Editing an antibody Fv against a FimD/PapC C-terminal domain-containing protein

Target, from Pseudomonadota: VYHHRLFATVPVLGHIRLADSTSPPFGSMVVSGKTGRTAGMVGDDGLVYLTGLSGEDRRTLDVSWNGRTHCRLTLPESADLSRGPLLLPCR

Starting Fv: VH: EVQLVESGGSVVQPGRALRLSCAASGITISSVSMYWVRQAPGKGLEWLGVIRSRRGKTYYADSVKGRFTISRDNSKNTLYLQMNSLRIEDTAVYYCAKLGSPYSPYQFSIDVWGQGTTVTVSS VL: QSVLTQPRSVSGSPGQSVTISCTGTSSDVGNRDFVSWYQQHPGKAPKFMIYDVSKRASGVPDRFSGSKSGNTASLIISGLQAEDEADYYCSSIGSNGTVVFGGGTQLTVL

Folding the sequences together gives this model.
């Protein structure tokens, strides 16, 4: 089993899930809470491919739609990417 | 290889209805979002609407909302555009198009277009 | 329906470079990195060229490139060739998969 550290330039593929088990709408933006940099956009079923993050950016990400932030997620320090997309709870 | 082939374009009178078809091959049509886009003679591209992957929720441009309906038949792998109450300004080439597949780098772009079918509305 | 603003026409000579601009808002261009570009020759369907602002679709020559600054995305075509004479459209994808196109730019190669 291959575990990848989720630092710096490693992309993260995952499904974002809200507290009620639904997904953010298609087109929701994922943005670093610290730097404001865009990390990705939510596709179907909460699918997101997060790139361009490093260091502190990866710890706190804001998920926004309709002009406001609805929840935050934190990327795990490492993950088993061989098992498919990560589940990314967004609270 | 994904291919999209539109059919059903014709010359019709204003007020009539017409249904266009888009036969897909090389992909399961319900697994991706599908679009209808039109282009009036000498004009630019106009997005008409989308049917989303899986559950098939639809969204329409204001210019056609209430008159046009997008649907699909998964058993025939075919997308449809039902056009009612046709007007002269609906004269255009009609394209079906697909959004890139989930998990692909193209998931936020239209990556495959059909060749188009021509609808002419004239009295 | 919103439209991204493109110049109506641009021209260039073989071997030179041209830039086609696509201006929108912060919500469709500035704060999103998901602008696409399409090429359309007369009588043909649009062809997918650029995705995610700057990335080339498979098979697209590297003389086509894209960039963005503020609310304006740009398609840059270097080493112009006669076959580049076509219409070019930008697009942005939004909520629920809705799409906004630019008005289109006619490129003439002189």
């Amino acid at each position: 089993v291959y575990h990848h550290r989720l630092f710096a330039t490693v992309p993260v593929l995952g499904h974002i899930r809200l507290a009620d088990s639904t997904s953010p709408p298609f087109g929701s933006m994922v943005v670093s809470g610290k730097t404001g940099r865009t990390a990705g956009m939510v596709g179907d079923d909460g699918l997101v491919y997060l790139t361009g993050l490093s260091g502190e950016d990866r710890r706190t990400l804001d998920v926004s739609w309709n002009g406001r932030t609805h929840c935050r997620l934190t990327l795990p320090e490492s993950a088993d990417l061989s098992r498919g997309p990560l589940l990314l709870p967004c609270r | 290889e994904v291919q999209l082939v539109e059919s059903g374009g014709s010359v019709v009178q204003p007020g009539r209805a017409l249904r266009l078809s888009c036969a897909a091959s090389g992909i399961t049509i319900s697994s991706v979002s599908m679009y209808w886009v039109r282009q009036a003679p000498g004009k630019g591209l106009e997005w008409l609407g989308v049917i989303r992957s899986r559950r098939g929720k639809t969204y329409y441009a204001d210019s056609v909302k209430g008159r046009f309906t997008i649907s699909r038949d998964n058993s025939k792998n075919t997308l449809y555009l039902q056009m009612n109450s046709l007007r002269i300004e609906d004269t255009a080439v009609y394209y079906c198009a697909k959004l890139g597949s989930p998990y692909s780098p193209y998931q936020f772009s239209i990556d495959v277009w059909g060749q188009g079918t021509t609808v002419t509305v004239s009295s | 329906q919103s439209v991204l603003t493109q110049p109506r026409s641009v021209s260039g000579s073989p071997g030179q470079s041209v830039t086609i601009s696509c201006t929108g808002t912060s919500s469709d261009v500035g704060n999103r990195d998901f602008v696409s570009w399409y090429q359309q020759h007369p009588g043909k369907a649009p062809k997918f060229m650029i995705y995610d602002v700057s990335k080339r679709a498979s098979g697209v020559p590297d003389r086509f490139s894209g960039s963005k600054s503020g609310n304006t995305a740009s398609l840059i075509i270097s080493g112009l060739q006669a076959e580049d004479e076509a219409d070019y459209y930008c697009s942005s994808i939004g909520s629920n998969g809705t799409v906004v196109f630019g008005g289109g730019t006619q490129l003439t190669v002189l």

The site comprised target strand residues Leu13, Gly27, Met29, Gly40 to Asp44 and Leu47, with loop residues Phe26 and Pro85. Heavy-chain CDR-H3 covered much of its hydrophobic surface, CDR-H2 met Asp44, and the light chain reached Phe26, Met29 and Met41. All structures and outcomes here were predicted computationally, and none was measured. Numbering is sequential along each chain, and residues without a chain label belong to the target.

1. Heavy-chain Tyr103His + light-chain Gly94Arg replaced a CDR-H3 tyrosine that lay against Leu13, Leu47 and Pro85 and hydrogen-bonded to His15, and a CDR-L3 glycine that grazed Phe26 and Gly27. The variant showed greatly reduced predicted binding relative to the starting design. No reliable pose emerged, so the contacts offered no explanation.

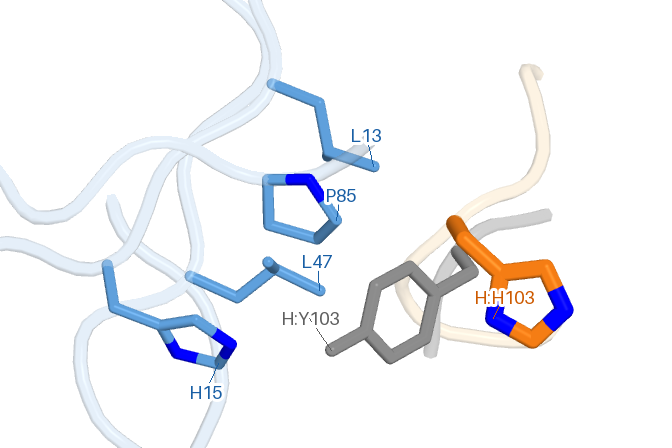
Heavy-chain Tyr103His with Leu13, His15, Leu47 and Pro85, showing the old side chain in gray, the new in orange and target residues in blue. Each close-up shows one of several predicted models, with close polar atoms joined by dashes; the description keeps to bonds found in a majority of the models.

2. Heavy-chain Tyr103Lys + Phe108Leu changed the same tyrosine and a CDR-H3 phenylalanine resting on Phe26, Met41, Val42 and Gly43. The pair was predicted to be highly unfavorable for binding. The Fv could not be placed with confidence, perhaps because two rings had been withdrawn from a largely nonpolar surface.

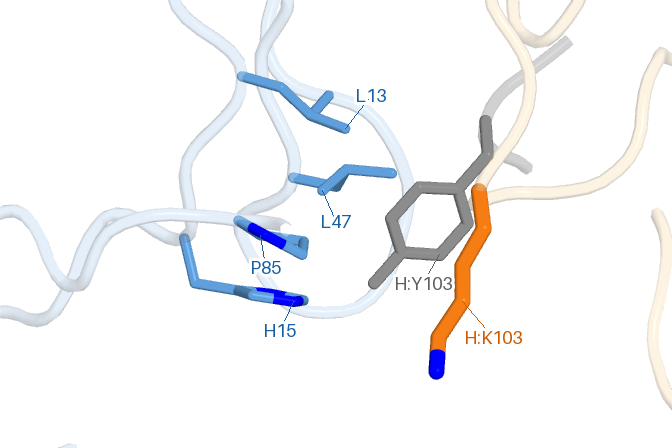
Heavy-chain Tyr103Lys with Leu13, His15, Leu47 and Pro85.

3. Heavy-chain Gln107Lys + light-chain Arg32Tyr altered a CDR-H3 glutamine that brushed Phe26, Gly43 and Leu47, and a CDR-L1 arginine that touched Met29 and hydrogen-bonded to the Gly27 backbone. The variant was modelled to engage the target far less strongly than the running best did. Its pose was uncertain, and neither edit could be singled out.

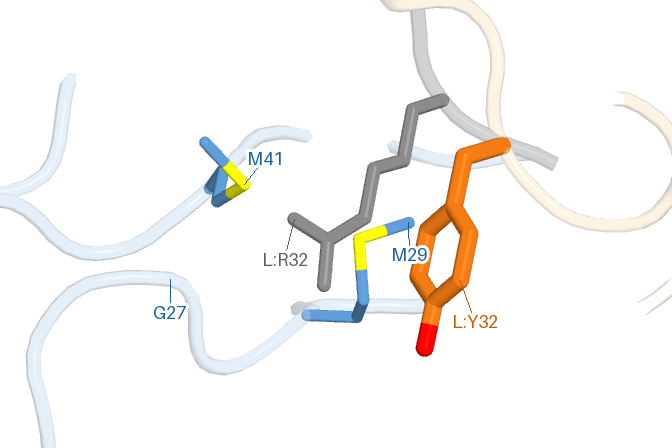
Light-chain Arg32Tyr with Gly27, Met29 and Met41.

4. Heavy-chain Arg52Lys + light-chain Phe34Leu replaced a CDR-H2 arginine that contacted Phe26 and formed a salt bridge with Asp44, and a CDR-L1 ring lying on Gly40 and Met41. The variant showed reduced predicted binding. Lysine kept the salt bridge but left Phe26, while leucine touched Gly27 and Met41. Light-chain Arg32 lost both its contacts, and heavy-chain Tyr103 its hydrogen bond. Conserving charge and hydrophobicity apparently did not suffice when the shapes changed.

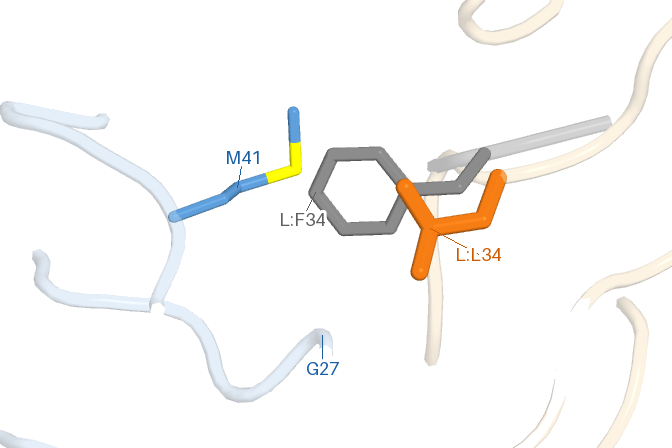
Light-chain Phe34Leu with Gly27 and Met41, the old binder superimposed on the new pose.

5. Heavy-chain Ser104Thr + Tyr106Pro changed two CDR-H3 residues with no persistent target contact. The pair was predicted to be highly favorable for binding, and both edits entered the running best. Threonine only grazed the strand residue Tyr49, and proline made no steady contact. However, heavy-chain Pro102 now met Leu47, and heavy-chain Pro105 and Gln107 settled against Tyr49. Heavy-chain Leu99 lost Phe26, and heavy-chain Tyr103 lost His15 and Pro85. Proline and β-branched threonine restrict the backbone, so together they may have shaped the loop to present their neighbors better.

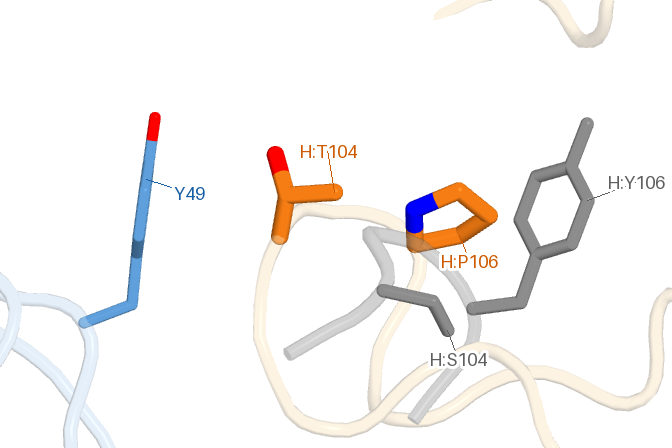
Heavy-chain Ser104Thr + Tyr106Pro with Tyr49.

6. Light-chain Arg32Leu + Gly97Tyr replaced the arginine contacting Gly27, Met29 and now Met41, and a CDR-L3 glycine that skimmed Phe26. The variant was expected to engage the target far less strongly than the running best did. Leucine touched Met29 and Thr38, and tyrosine Phe26 and Met41, but the Fv shifted, possibly to accommodate the new ring. Although light-chain Asn31 gained hydrogen bonds to Thr38, heavy-chain Arg52 lost its salt bridge, and CDR-H3 lost contacts with Leu13 and Leu47.

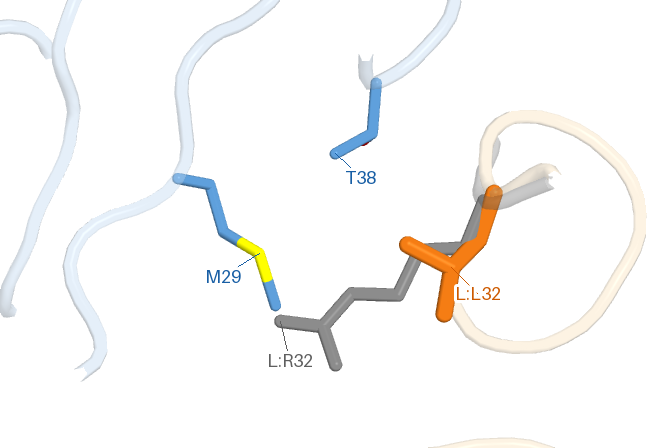
Light-chain Arg32Leu with Met29 and Thr38, the old binder superimposed on the new pose.

7. Heavy-chain Ser101Asp + light-chain Phe34Tyr changed a CDR-H3 serine without steady contact and the ring lying on Met41. The variant showed improved predicted binding and became the running best. Tyrosine retained the packing and added a hydrogen bond to the Met41 backbone, while heavy-chain Tyr103 regained Pro85. The added hydroxyl was a plausible cause, although the aspartate, which made no steady contact, may have helped indirectly.

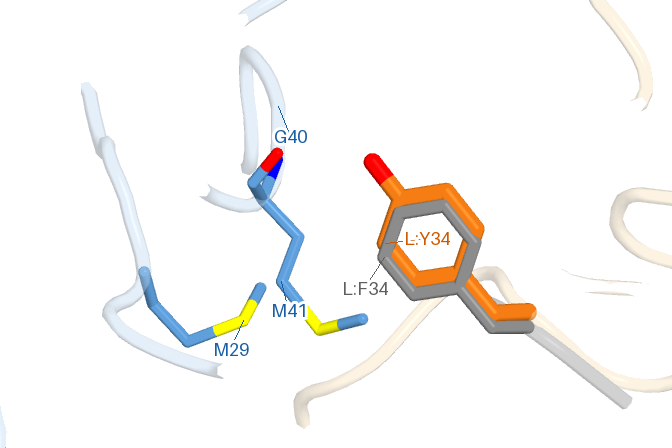
Light-chain Phe34Tyr with Met29, Gly40 and Met41.

8. Heavy-chain Pro105Ile + light-chain Gly94Phe replaced the proline against Tyr49 and the glycine near Phe26 and Gly27. The pair was computed to be highly unfavorable for binding. Isoleucine did not hold Tyr49, heavy-chain Gln107 lost it too, and phenylalanine merely brushed Phe26. Removing the proline may have relaxed a useful loop shape, though the added ring could also have contributed.

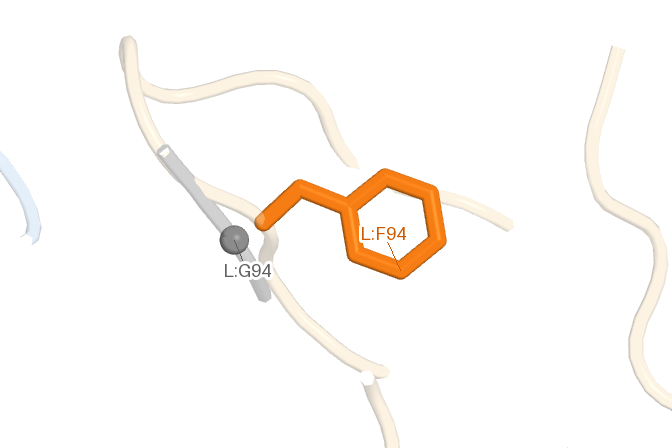
Light-chain Gly94Phe, with no target residue close enough to be drawn.

9. Heavy-chain Ser53Thr + light-chain Arg32Leu altered a CDR-H2 serine hydrogen-bonded to Asp44 and the arginine on Gly27 and Met29. The variant was predicted to engage the target about as strongly as the running best did, and was not kept. Threonine preserved the hydrogen bond and added packing against Asp44. Leucine made no steady contact, but light-chain Asn31 took over Met29. The arginine therefore seemed dispensable, at least where other contacts compensated.

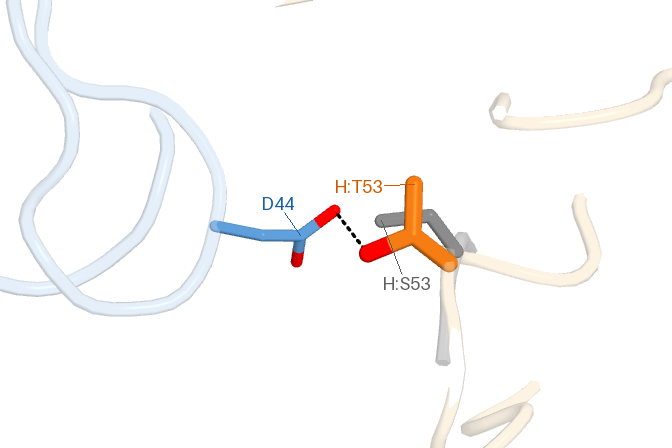
Heavy-chain Ser53Thr with Asp44.

10. Heavy-chain Phe108Ile + light-chain Arg32Thr replaced the ring spanning Phe26, Met41 and Gly43, and the same arginine. The variant showed sharply reduced predicted binding. Isoleucine retained only Met41, and threonine scarcely reached Thr38. The pose moved, giving light-chain Asp33 a salt bridge with Arg37 but breaking that between heavy-chain Arg52 and Asp44. A branched side chain probably could not cover the surface that the flat ring had.

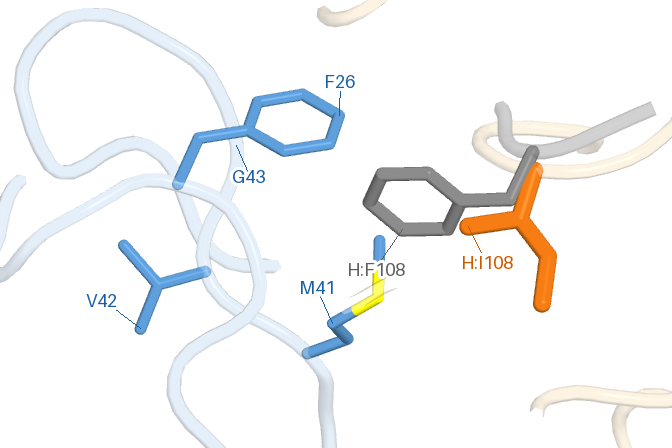
Heavy-chain Phe108Ile with Phe26, Met41, Val42 and Gly43.

11. Heavy-chain Ser33Gly + Arg52Asp changed a CDR-H1 serine that grazed Asp44 and the arginine that paired with Asp44 and touched Phe26. The edits were predicted to be highly unfavorable for binding. The new aspartate sat close to Asp44, and contacts with Phe26, Tyr49 and Pro85 were lost elsewhere. Exchanging a salt bridge for charge repulsion was the likeliest cause.

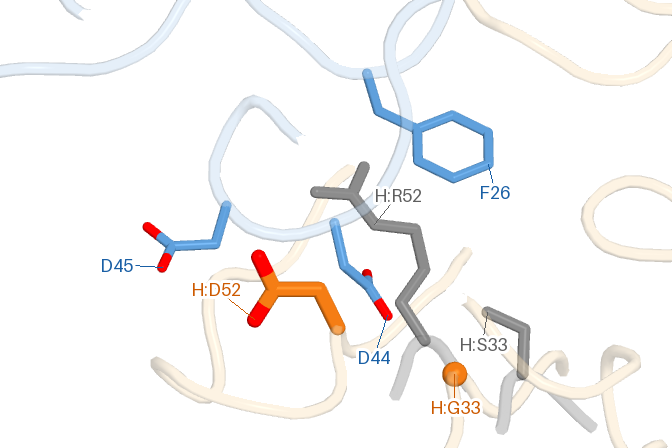
Heavy-chain Ser33Gly + Arg52Asp with Phe26, Asp44 and Asp45.

12. Heavy-chain Phe108Gln + light-chain Asp33Leu replaced the ring on Phe26, Met41 and Gly43, and a CDR-L1 aspartate that brushed Thr38. The variant was modelled to engage the target far less strongly than the running best did. Glutamine touched Met41 and hydrogen-bonded to its backbone but missed Phe26 and Gly43, while leucine made no steady contact. The new bond apparently did not repay the lost packing.

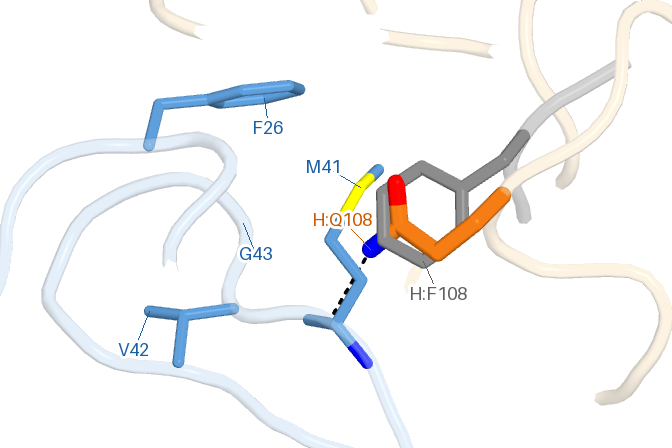
Heavy-chain Phe108Gln with Phe26, Met41, Val42 and Gly43.

13. Heavy-chain Tyr103Lys + Gln107Gly changed the tyrosine on Leu13, Leu47 and Pro85 and the glutamine on Tyr49. The variant showed reduced predicted binding. Lysine kept only Leu13, and neither the glycine nor heavy-chain Pro105 held Tyr49. Thinner packing on both patches probably accounted for the decline.

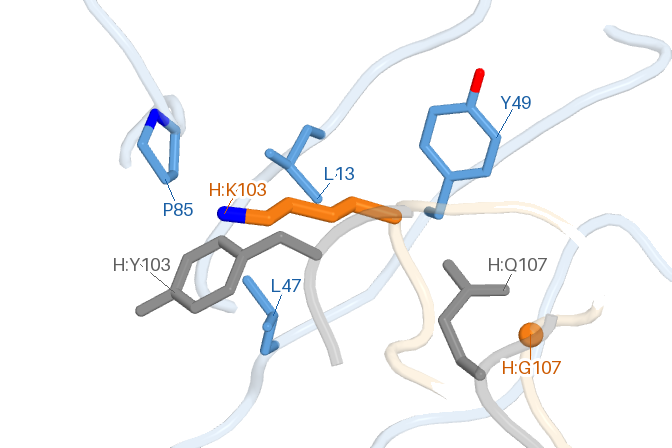
Heavy-chain Tyr103Lys + Gln107Gly with Leu13, Leu47, Tyr49 and Pro85.

14. Heavy-chain Gln107Met + light-chain Asn96Ile replaced the same glutamine and a CDR-L3 asparagine whose backbone hydrogen-bonded to that of Phe26. The pair was predicted to be unfavorable for binding. Methionine stayed against Tyr49, whereas isoleucine only grazed Phe26. Because the lost bond joined two backbones, the isoleucine may have acted by changing the local conformation.

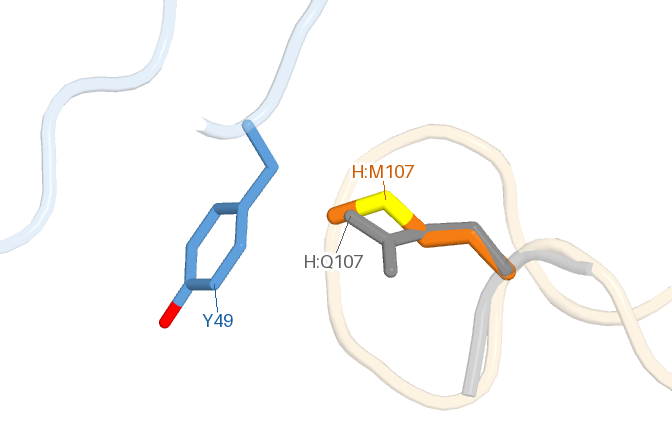
Heavy-chain Gln107Met with Tyr49.

15. Heavy-chain Phe108Leu + light-chain Gly97Asp altered the ring on Phe26, Met41 and Gly43 and a glycine that skimmed Phe26. The variant was expected to engage the target far less strongly than the running best did. Without a dependable pose, lost aromatic packing and an added charge near Phe26 remained only possible explanations.

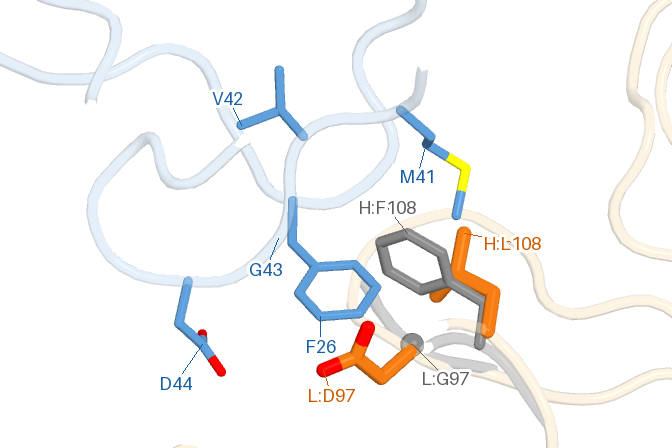
Heavy-chain Phe108Leu + light-chain Gly97Asp, superimposed on the earlier design's pose, with Phe26, Met41, Val42, Gly43 and Asp44.

The best design carried heavy-chain Ser101Asp + Ser104Thr + Tyr106Pro and light-chain Phe34Tyr. Its interface was confidently modelled, and its predicted binding was far better than that of the starting Fv.

Final Fv: VH: EVQLVESGGSVVQPGRALRLSCAASGITISSVSMYWVRQAPGKGLEWLGVIRSRRGKTYYADSVKGRFTISRDNSKNTLYLQMNSLRIEDTAVYYCAKLGDPYTPPQFSIDVWGQGTTVTVSS VL: QSVLTQPRSVSGSPGQSVTISCTGTSSDVGNRDYVSWYQQHPGKAPKFMIYDVSKRASGVPDRFSGSKSGNTASLIISGLQAEDEADYYCSSIGSNGTVVFGGGTQLTVL

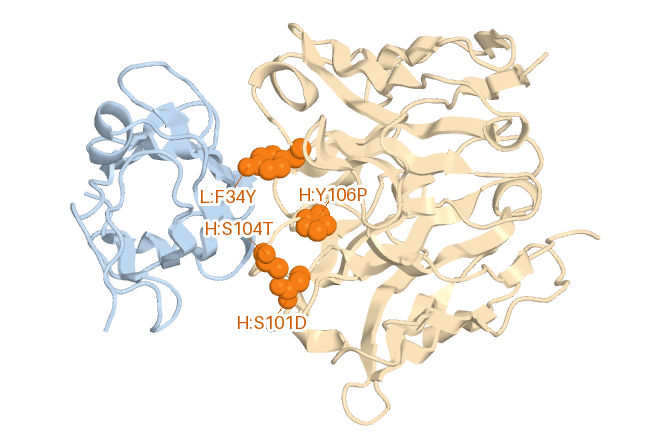
The final complex, with the target in pale blue, the binder in pale orange and side chains that differ from the start as orange spheres.

The predictions favored aromatic rings at heavy-chain 108, across Phe26, Met41 and Gly43, and at heavy-chain 103, over Leu13, Leu47 and Pro85. They also favored a proline-rich CDR-H3 that brought heavy-chain Pro105 and Gln107 against Tyr49. Asp44 was best met by arginine at heavy-chain 52 and a small hydroxyl side chain at heavy-chain 53, while heavy-chain Arg55 paired with Asp45. Light-chain Tyr34 and Asn96 supplied hydrogen bonds to the target backbone, whereas light-chain Arg32 appeared replaceable in one context. Because every trial paired two edits, these single-position preferences remained inferences. The predictions argued against removing the two heavy-chain rings, placing an acid beside Asp44, loosening CDR-H3, or putting bulky or charged side chains in place of light-chain Gly94 and Gly97.